The target is the bacterial sulfur reduction protein DsrE: MKLGIILQSNNPEHIWNALRLAITSLKAEHFVTIFLMNEGVEVDTIDDTEDFDISKKLEKYKQLDGKIFACGTCLKVRGKAKVESCPTSSMEELLKMIEESDKVLVFS

The starting antibody Fv, numbered sequentially along each chain: VH: EVQLVQSGAEVKKPGESLKISCKGSGYTFTEYFIGWVRQMPGKGLEWMGMIFPYKSNTYYSEKFKVQVTISADKSISTAYLQWSSLKASDTAMYYCARPDDDTKEYKSYWGQGTLVTVSS VL: DIVMTQTPLSLSVTPGQPASISCRSSQSLTDDKGYAWLHWYLQKPGQSPQLLIYEGSNRASGVPDRFSGSGSGTDFTLKISRVEAEDVGVYYCMQDYKLRYTFGQGTKVEIK

Structure prediction before any mutation:
């Protein structure tokens, strides 16, 4: 199955659970693409907490060859050049992800 | 508490088949990899492979991928290691393990071991 | 598969003296954030392996502070600042980078 995840939140628990689902899906040999938009483009600036190890989860997601893209316009509006280790992308690429996915989930 | 309980010791002859088991408890069995480790007498640990029980997808080390079959029955929270035709060189201790699943606190859990002896 | 090479393979130590075990990997086990996919296990005589050090340098729960891990890239070290009788056994480095894990050959530690 191809799973698309739109991550719009900078809330640590929302990010953490989105990554947990993405990692589990990759472990079960599904394909996963995460598209970061809105506050979600801030994911690389969120500090880990005792309850939410976001940086460790993100490294695991990358280790399992998960795909992740960031909305270029959302970065520009925030004066942010890029998301670390994450290609900058477009609404056209988001549409492609939606067209190719069997399921699309939004975390906001 | 997380526990892995393995089946008892086996004494077999070359050419016989064997299936040993590892029952997991104290956690959701389908959410974690279960792996198998061989230790030949007087030798080190060798990772054989693992299974994700939710979908039964497997990941074998190159050395073992044609020698053994790893499987699971999620209805009884049990993983298996199986040989179709044992060789004397299969004499070893076999451990099951639940490796860390990128949890907040890194942990791994190990079974007590199953001694397999293959001799004439 | 990633090859893990331990040195020495055997170590005989006077009680109270330090010990050092090296582990080298055939490819880097650290990522661009410094995360290390390298762990150390101790197998005491007649027992299942137990975790000592995870992610290169973190002590597992209940492990005495005389154990420390360091290193990056392809080179990692386990140190015991003062070896005690209870430290006897075989020490293994293990990598879990990608889904094809491997162990080093093991280092047997004995007391003189």
């Amino acid at each position: 199955m191809k799973l698309g995840i739109i991550l719009q939140s900078n809330n640590p628990e929302h990010i953490w659970n989105a990554l947990r689902l993405a990692i589990t899906s990759l472990k079960a040999e599904h394909f996963v693409t995460i598209f970061l938009m809105n506050e979600g483009v801030e994911v690389d600036t969120i500090d880990d907490t005792e309850d939410f190890d976001i940086s460790k989860k993100l490294e695991k997601y990358k280790q399992l060859d998960g795909k992740i893209f960031a909305c270029g316009t959302c970065l520009k509006v925030r004066g942010k050049a890029k998301v670390e280790s994450c290609p900058t992308s477009s609404m056209e690429e988001l549409l492609k992800m939606i067209e190719e996915s069997d399921k699309v989930l939004v975390f906001s | 508490e997380v526990q892995l309980v393995q089946s008892g010791a086996e004494v077999k002859k070359p050419g016989e088949s064997l299936k040993i088991s590892c029952k997991g408890s104290g956690y959701t069995f389908t959410e974690y990899f279960i792996g198998w480790v061989r230790q030949m007498p007087g030798k080190g640990l060798e990772w054989m492979g693992m299974i994700f029980p939710y979908k039964s997808n497997t990941y074998y080390s190159e050395k073992f991928k044609v020698q053994v079959t790893i499987s699971a029955d999620k209805s009884i929270s049990t993983a298996y290691l199986q040989w179709s035709s044992l060789k004397a060189s299969d004499t070893a201790m076999y451990y099951c393990a639940r490796p860390d699943d990128d949890t907040k606190e890194y942990k791994s859990y190990w079974g007590q071991g199953t001694l397999v002896t293959v001799s004439s | 598969d990633i090859v893990m090479t331990q040195t020495p393979l055997s170590l005989s130590v006077t009680p109270g003296q330090p010990a050092s075990i090296s582990c080298r990997s055939s490819q880097s086990l650290t990522d661009d954030k410094g995360y290390a996919w390298l762990h150390w296990y101790l197998q005491k005589p007649g027992q299942s392996p137990q975790l000592l050090i995870y992610e290169g340098s973190n002590r597992a729960s209940g492990v005495p502070d005389r154990f420390s891990g360091s290193g990056s890239g392809t080179d990692f070290t386990l140190k015991i600042s003062r070896v005690e009788a209870e430290d006897v056994g075989v020490y293994y480095c293990m990598q879990d980078y990608k889904l094809r894990y491997t162990f080093g050959q093991g280092t047997k530690v004995e007391i003189k």

Every structure and binding outcome here comes from prediction, not from measurement.

Q: VH Lys55, in CDR-H2, rests against target Ala28. What does VH Lys55Asn do to predicted affinity?

A: It reduces it sharply, and no reliable bound pose emerges. Asparagine is shorter and neutral, so reach, positive charge or both probably matter here. The start remains the working design.

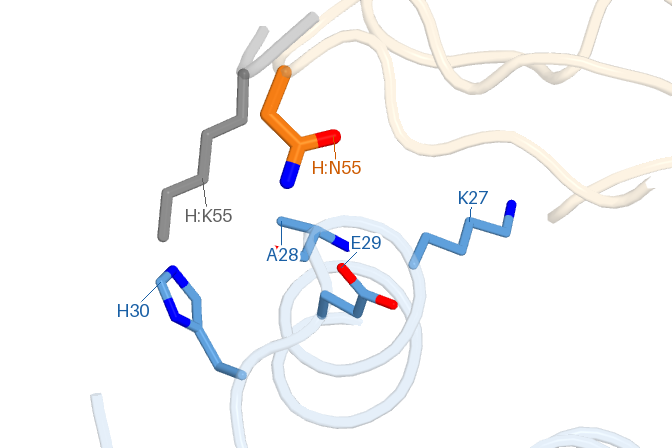
VH Lys55Asn, with the old side chain gray, the new one orange, and target Lys27 through His30 blue. Throughout, dashed lines are the polar contacts of just the one model drawn; a bond that most other predictions lack is treated as absent in the text.

Q: VL Lys33, in CDR-L1, lies against target Glu59 and Glu84. Which is predicted to bind more strongly, VL Lys33Arg or the working design?

A: Neither; they look equivalent. Arginine only grazes those glutamates and target Asp44 and Ser55, but keeping a positive charge near this acidic patch may suffice. Lysine stays.

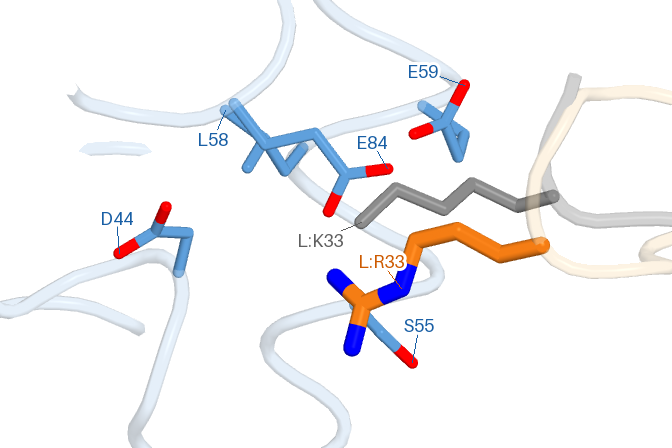
VL Lys33Arg beside target Asp44, Ser55, Glu59 and Glu84.

Q: VH Tyr59, in CDR-H2, brushes target Lys27 and Glu29. Does VH Tyr59Arg weaken or strengthen modelled binding?

A: It strengthens it, and the swap joins the working design. Arginine merely skims target Leu26 and Lys27, so its own contacts do not explain the gain. Elsewhere, hydrogen bonds appear from VH Lys104 to the target's Thr49 backbone and from the VL Lys98 backbone to target Gln63, while VL Glu55 settles against target Lys56.

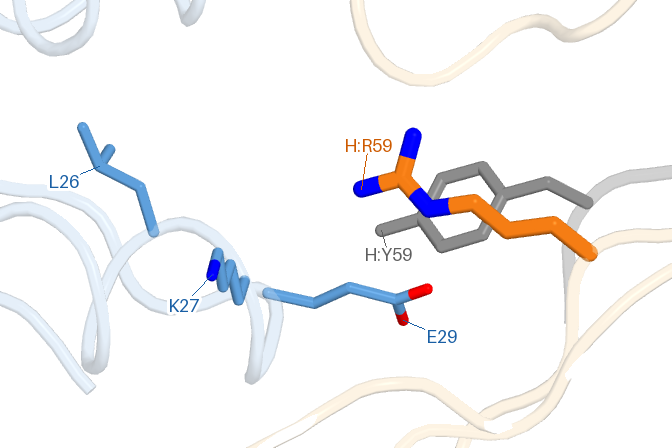
VH Tyr59Arg near target Leu26, Lys27 and Glu29.

Q: In CDR-H2, VH Tyr54 grazes target Ala28, while VH Asn57 hydrogen-bonds to the target's Lys27 backbone and touches its Glu29. Would VH Tyr54Leu + VH Asn57Arg outcompete the working design?

A: No, it is predicted to lose, and both swaps are dropped. Leucine just reaches target Thr24. Arginine lies along target Ala28 and Glu29, shifting the backbone bond to Ala28, and VL loses contacts with target Ser55, Lys56 and Lys60. The binder may sit differently, though neither swap can be singled out.

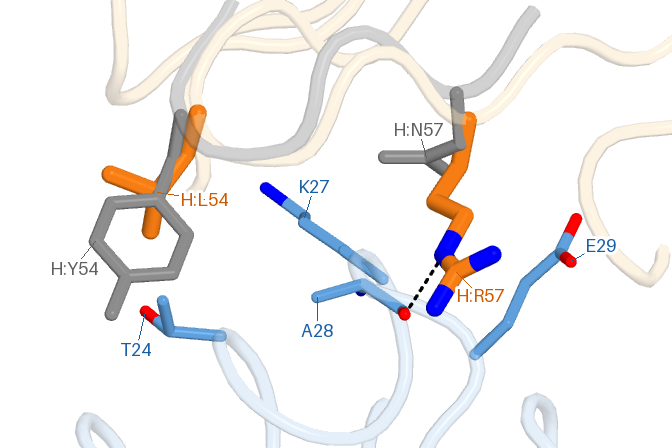
VH Tyr54Leu + VH Asn57Arg with target Thr24, Lys27, Ala28 and Glu29.

Q: VH Lys55 now hydrogen-bonds to the backbone of target Ala28 as well as resting on it. VL Asp32, in CDR-L1, sits near the like-charged target Glu59. Is binding impaired by VH Lys55Leu + VL Asp32Ser?

A: Yes, in the prediction, so neither is kept. Leucine touches target Ala28 without the bond, and serine finds no lasting partner. VH Lys104 moves its bond from target Thr49 to Glu50, and VL contacts with target Ser55 and Lys56 lapse. Any relief of repulsion apparently fails to cover the losses.

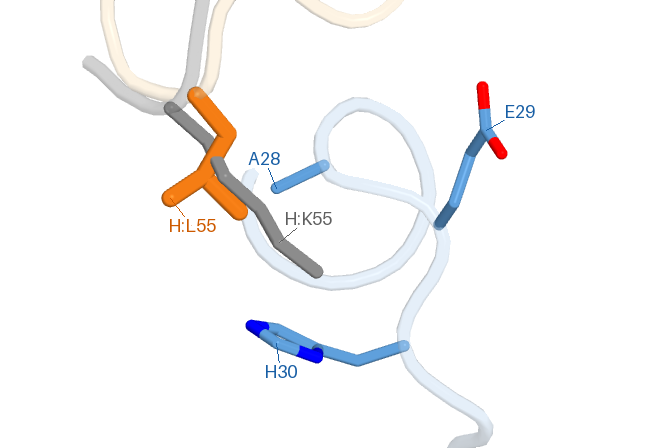
VH Lys55Leu beside target Ala28, Glu29 and His30.

Q: VL Leu99, in CDR-L3, nestles against target Leu64. Any binding benefit from VL Leu99Glu?

A: None. It is a predicted liability, so leucine stays. Glutamate still touches target Leu64 and forms a salt bridge with target Lys60, but CDR-H3 loses contacts with target Lys27, Thr49 and Asp53. The new bridge may not repay the cost of drawing a charge out of water onto a partly nonpolar surface.

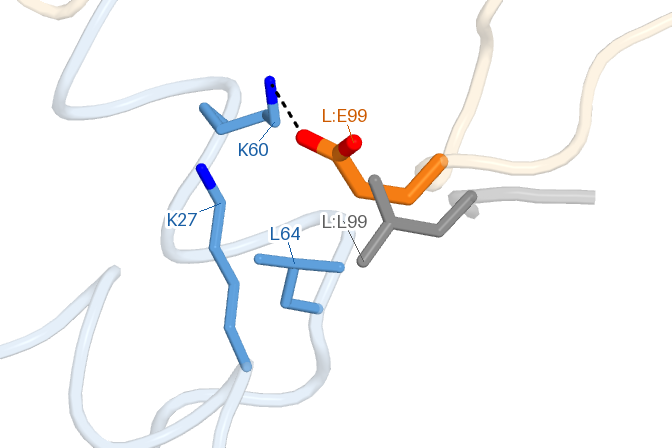
VL Leu99Glu among target Lys27, Lys60 and Leu64.

Q: VH Lys104, in CDR-H3, bonds to the target's Thr49 backbone and lies against target Asp53, which it also holds through its own backbone. What does VH Lys104Arg do to computed affinity?

A: It leaves it about the same, and lysine is retained. Arginine bonds to the target's Glu50 backbone, touches Glu50 and Asp53, and reaches target Lys56 through its main chain. VL loses some packing on target Lys56 and Lys60. Either long cation seems able to find partners here.

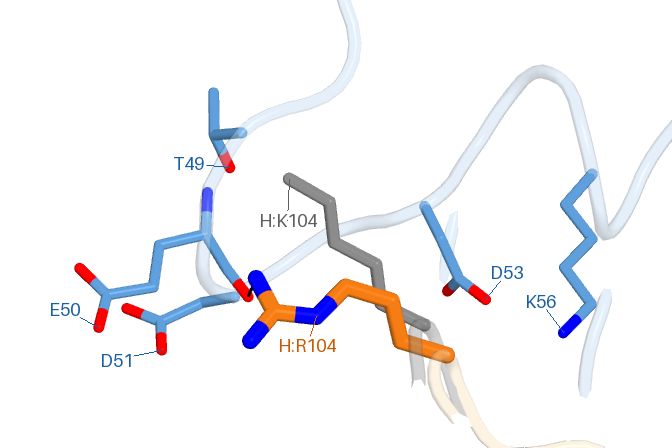
VH Lys104Arg with target Thr49, Glu50, Asp53 and Lys56.

Q: VH Phe33, in CDR-H1, presses on target Lys27. How does VH Phe33Trp rank against the working design?

A: The working design is predicted to bind more strongly and stands. Tryptophan still meets target Lys27, but VL packing on target Lys56 and Lys60 is lost. The larger ring may nudge the binder out of its best seating.

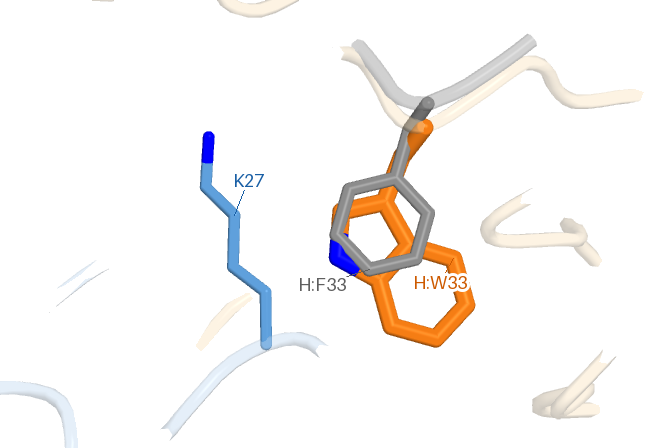
VH Phe33Trp next to target Lys27.

Q: VH Phe52, in CDR-H2, covers target Thr24, Lys27 and Ala28. Does VH Phe52Tyr weaken or strengthen binding?

A: Neither; modelled binding is steady, and phenylalanine stays. Tyrosine gives up target Thr24 but keeps Lys27 and Ala28, while VH Lys104 trades its bond to target Thr49 for a salt bridge with Glu50. The shared aromatic ring probably does the work.

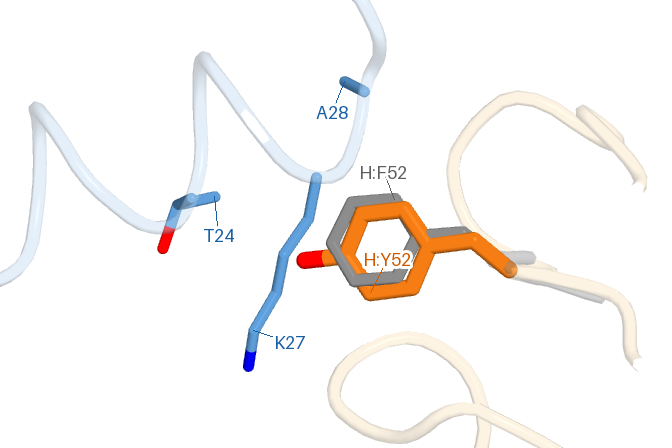
VH Phe52Tyr with target Thr24, Lys27 and Ala28.

Q: VH Lys55 still leans on target Ala28 and bonds to its backbone. Would VH Lys55Leu alone outcompete the working design?

A: No, it is expected to lose and is set aside. Leucine keeps the packing but cannot supply the hydrogen bond, and no other contacts change. Target Ala28 ends a helix, where exposed backbone carbonyls tend to welcome a positive charge. That could explain why both leucine and asparagine fall short.

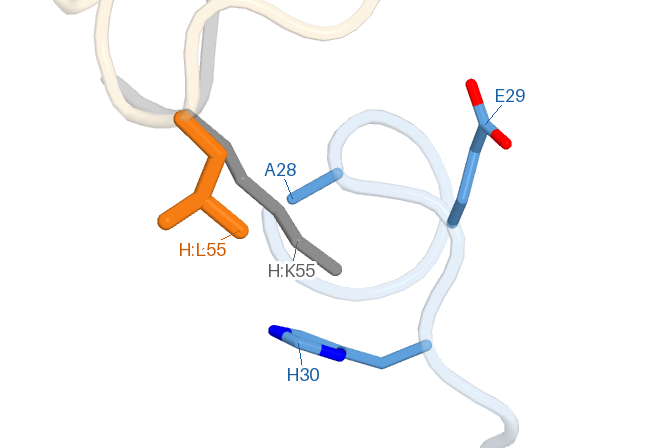
VH Lys55Leu near target Ala28, Glu29 and His30.

Q: The ring of VH Phe33 lies against target Lys27. Is binding impaired by VH Phe33Gly?

A: Yes, predicted binding is severely impaired, so the ring stays. Glycine makes no lasting contact, and VH Phe52 slips off target Ala28, although VL Leu99 now touches target Lys27. Together with the tryptophan round, this suggests a space sized for phenylalanine.

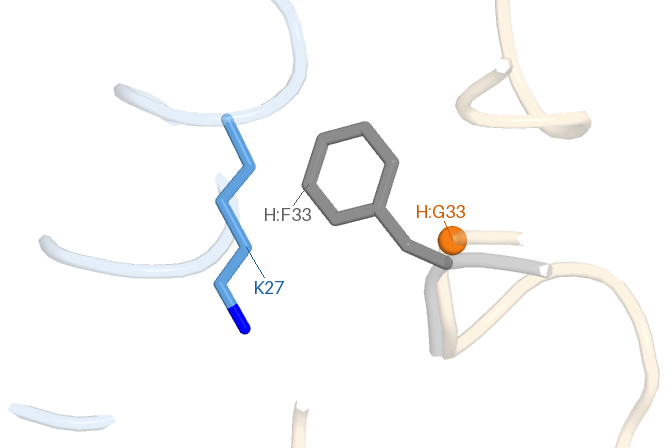
VH Phe33Gly beside target Lys27.

Q: VH Asn57 bonds to the target's Lys27 backbone and touches its Glu29, while VH Asp101, in CDR-H3, forms a salt bridge with that same lysine. Any benefit from VH Asn57His + VH Asp101Ile?

A: None. The pair is a major predicted liability, gives no dependable pose and is discarded. Isoleucine cannot balance the lysine's charge, and histidine may not fit the backbone bond, but this round cannot separate their effects.

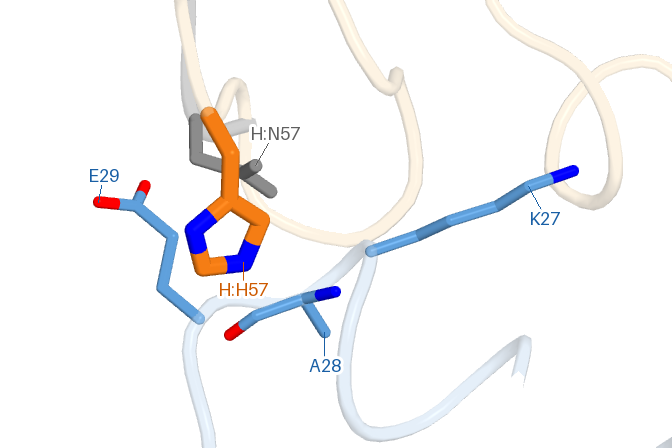
VH Asn57His with target Lys27, Ala28 and Glu29.

Q: VH Phe33 rests on target Lys27, while VH Lys55 and VH Asn57 bond to the target backbone at Ala28 and Lys27. What does VH Phe33Tyr + VH Lys55Glu + VH Asn57Ile do to predicted affinity?

A: It reduces it greatly, leaving no trustworthy pose, and none of the swaps is kept. Glutamate may repel the helix end and target Glu29, and isoleucine's side chain cannot hydrogen-bond. Each swap's share, including tyrosine's, is unknown.

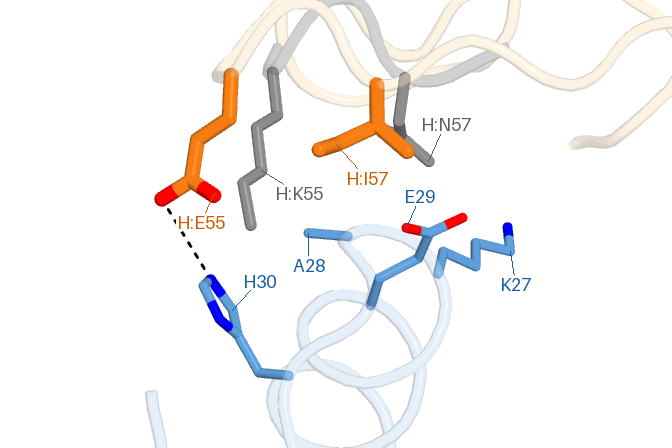
VH Lys55Glu + VH Asn57Ile near target Lys27 through His30.

Q: Framework residue VL Trp37 lies on target Lys60 and Gln63. VL Glu55, in CDR-L2, packs and pairs with target Lys56, and VL Leu99 touches target Leu64. Which binds more strongly, VL Trp37Thr + VL Glu55Asp + VL Leu99Trp or the working design?

A: The variant appears stronger in the prediction, and all three swaps carry forward. Threonine scarcely reaches target Gln63, aspartate keeps the salt bridge, and VL Trp99 spreads across target Ile23, Leu26, Lys27, Lys60 and Leu64. That broad nonpolar contact plausibly helps, though no swap is tested alone.

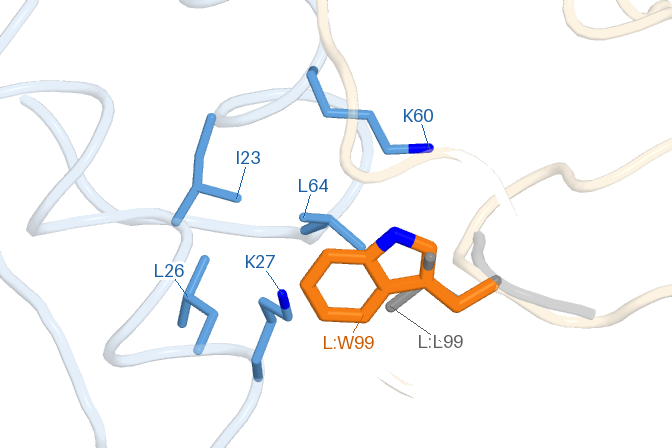
VL Leu99Trp among target Ile23, Leu26, Lys27, Lys60 and Leu64.

Q: VL Asp31, in CDR-L1, touches target Glu59 despite their like charges. Does VL Asp31Glu weaken or strengthen binding?

A: Neither; computed binding holds level, and aspartate stays. Glutamate leans on target Gln63 but remains close to target Glu59, so any repulsion presumably persists.

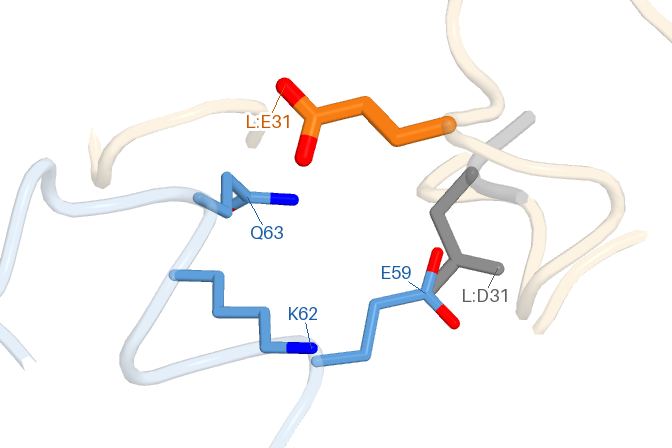
VL Asp31Glu beside target Glu59, Lys62 and Gln63.

Q: VL Thr37 grazes target Gln63, and VL Asp96, in CDR-L3, only just reaches target Lys60 and Gln63. Would VL Thr37Trp + VL Asp96Glu outcompete the working design?

A: Yes, it is predicted to, and both swaps are kept. The restored tryptophan covers target Lys56, Glu59 and Lys60. Glutamate forms a salt bridge with that Lys60 and also bonds to it through its own backbone. Elsewhere, VH Arg59 gains a bond to the target's Lys27 backbone. Broader packing and a longer acidic reach may both contribute, in unknown proportions.

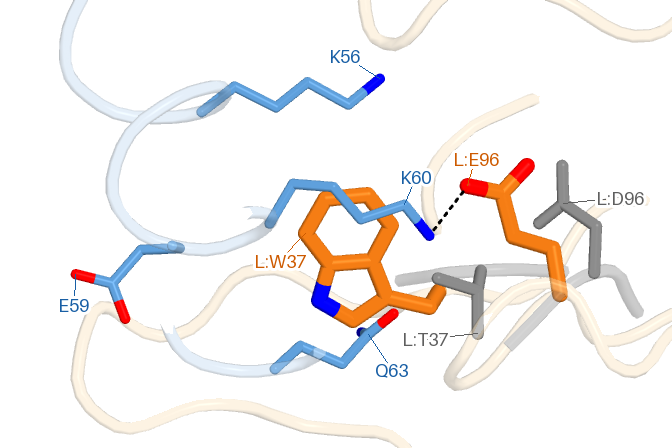
VL Thr37Trp + VL Asp96Glu with target Lys56, Glu59, Lys60 and Gln63.

Q: VH Phe52 lies over target Lys27 and Ala28, VH Arg59 hydrogen-bonds to the target backbone at Leu26 and Lys27, and VL Asp32 bonds to target Ser85. Is binding impaired by VH Phe52Ser + VH Arg59Ser + VL Asp32Tyr?

A: Yes, predicted binding is badly impaired, no convincing pose is found, and the working design stands. Serine is probably too small to replace the ring's packing or the arginine's reach, and the bulky tyrosine may fit poorly beside target Ser85. Because the swaps come together, the loss cannot be pinned on any one of them.

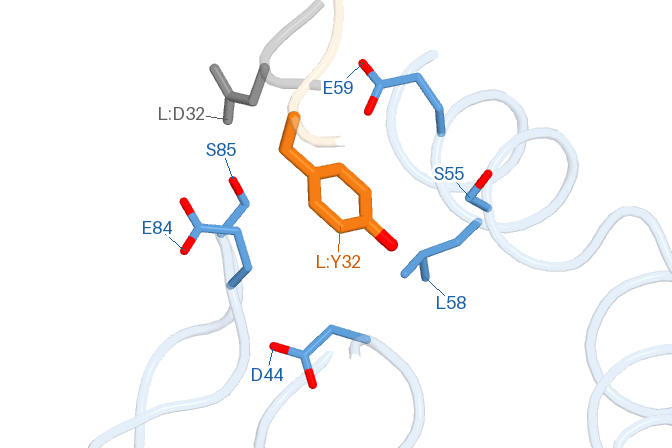
VL Asp32Tyr near target Asp44, Ser55, Glu59, Glu84 and Ser85.

The best design overall differs from the start by VH Tyr59Arg + VL Glu55Asp + VL Asp96Glu + VL Leu99Trp. It has a confidently modelled interface and is predicted to bind far better than the start.

Its sequence: VH: EVQLVQSGAEVKKPGESLKISCKGSGYTFTEYFIGWVRQMPGKGLEWMGMIFPYKSNTRYSEKFKVQVTISADKSISTAYLQWSSLKASDTAMYYCARPDDDTKEYKSYWGQGTLVTVSS VL: DIVMTQTPLSLSVTPGQPASISCRSSQSLTDDKGYAWLHWYLQKPGQSPQLLIYDGSNRASGVPDRFSGSGSGTDFTLKISRVEAEDVGVYYCMQEYKWRYTFGQGTKVEIK

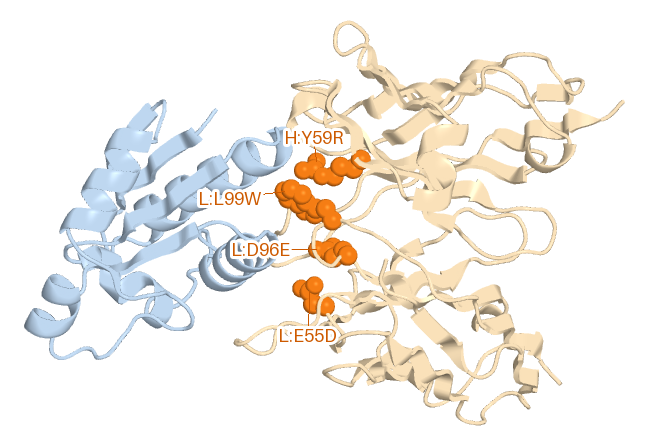
The whole final complex, with the target pale blue, the binder pale orange and side chains that differ from the start as orange spheres.

The predictions favor a binder that meets the lysines on the target's helices with acids for their charged tips and rings for their nonpolar stems. Target Lys27 pairs with VH Asp101 and is flanked by VH Phe33, VH Phe52 and VL Trp99, which also reaches the target's Ile23, Leu26 and Leu64. Target Lys56 pairs with VL Asp55, and target Lys60 with VL Glu96 and VH Asp102, while VL Trp37 lies across both lysines. The target backbone from Leu26 to Ala28 suits hydrogen-bond donors: VH Lys55, VH Asn57 and VH Arg59.

The predictions tolerate conservative swaps at VL 31, VL 33, VH 52 and VH 104. They disfavor enlarging or removing the ring at VH 33, giving up the long positive side chain at VH 55, and placing an acid at VL 99. They also favor leaving VH Asn57 and VH Asp101 alone and avoiding serine at VH 52 and VH 59, though that evidence comes only from combined swaps.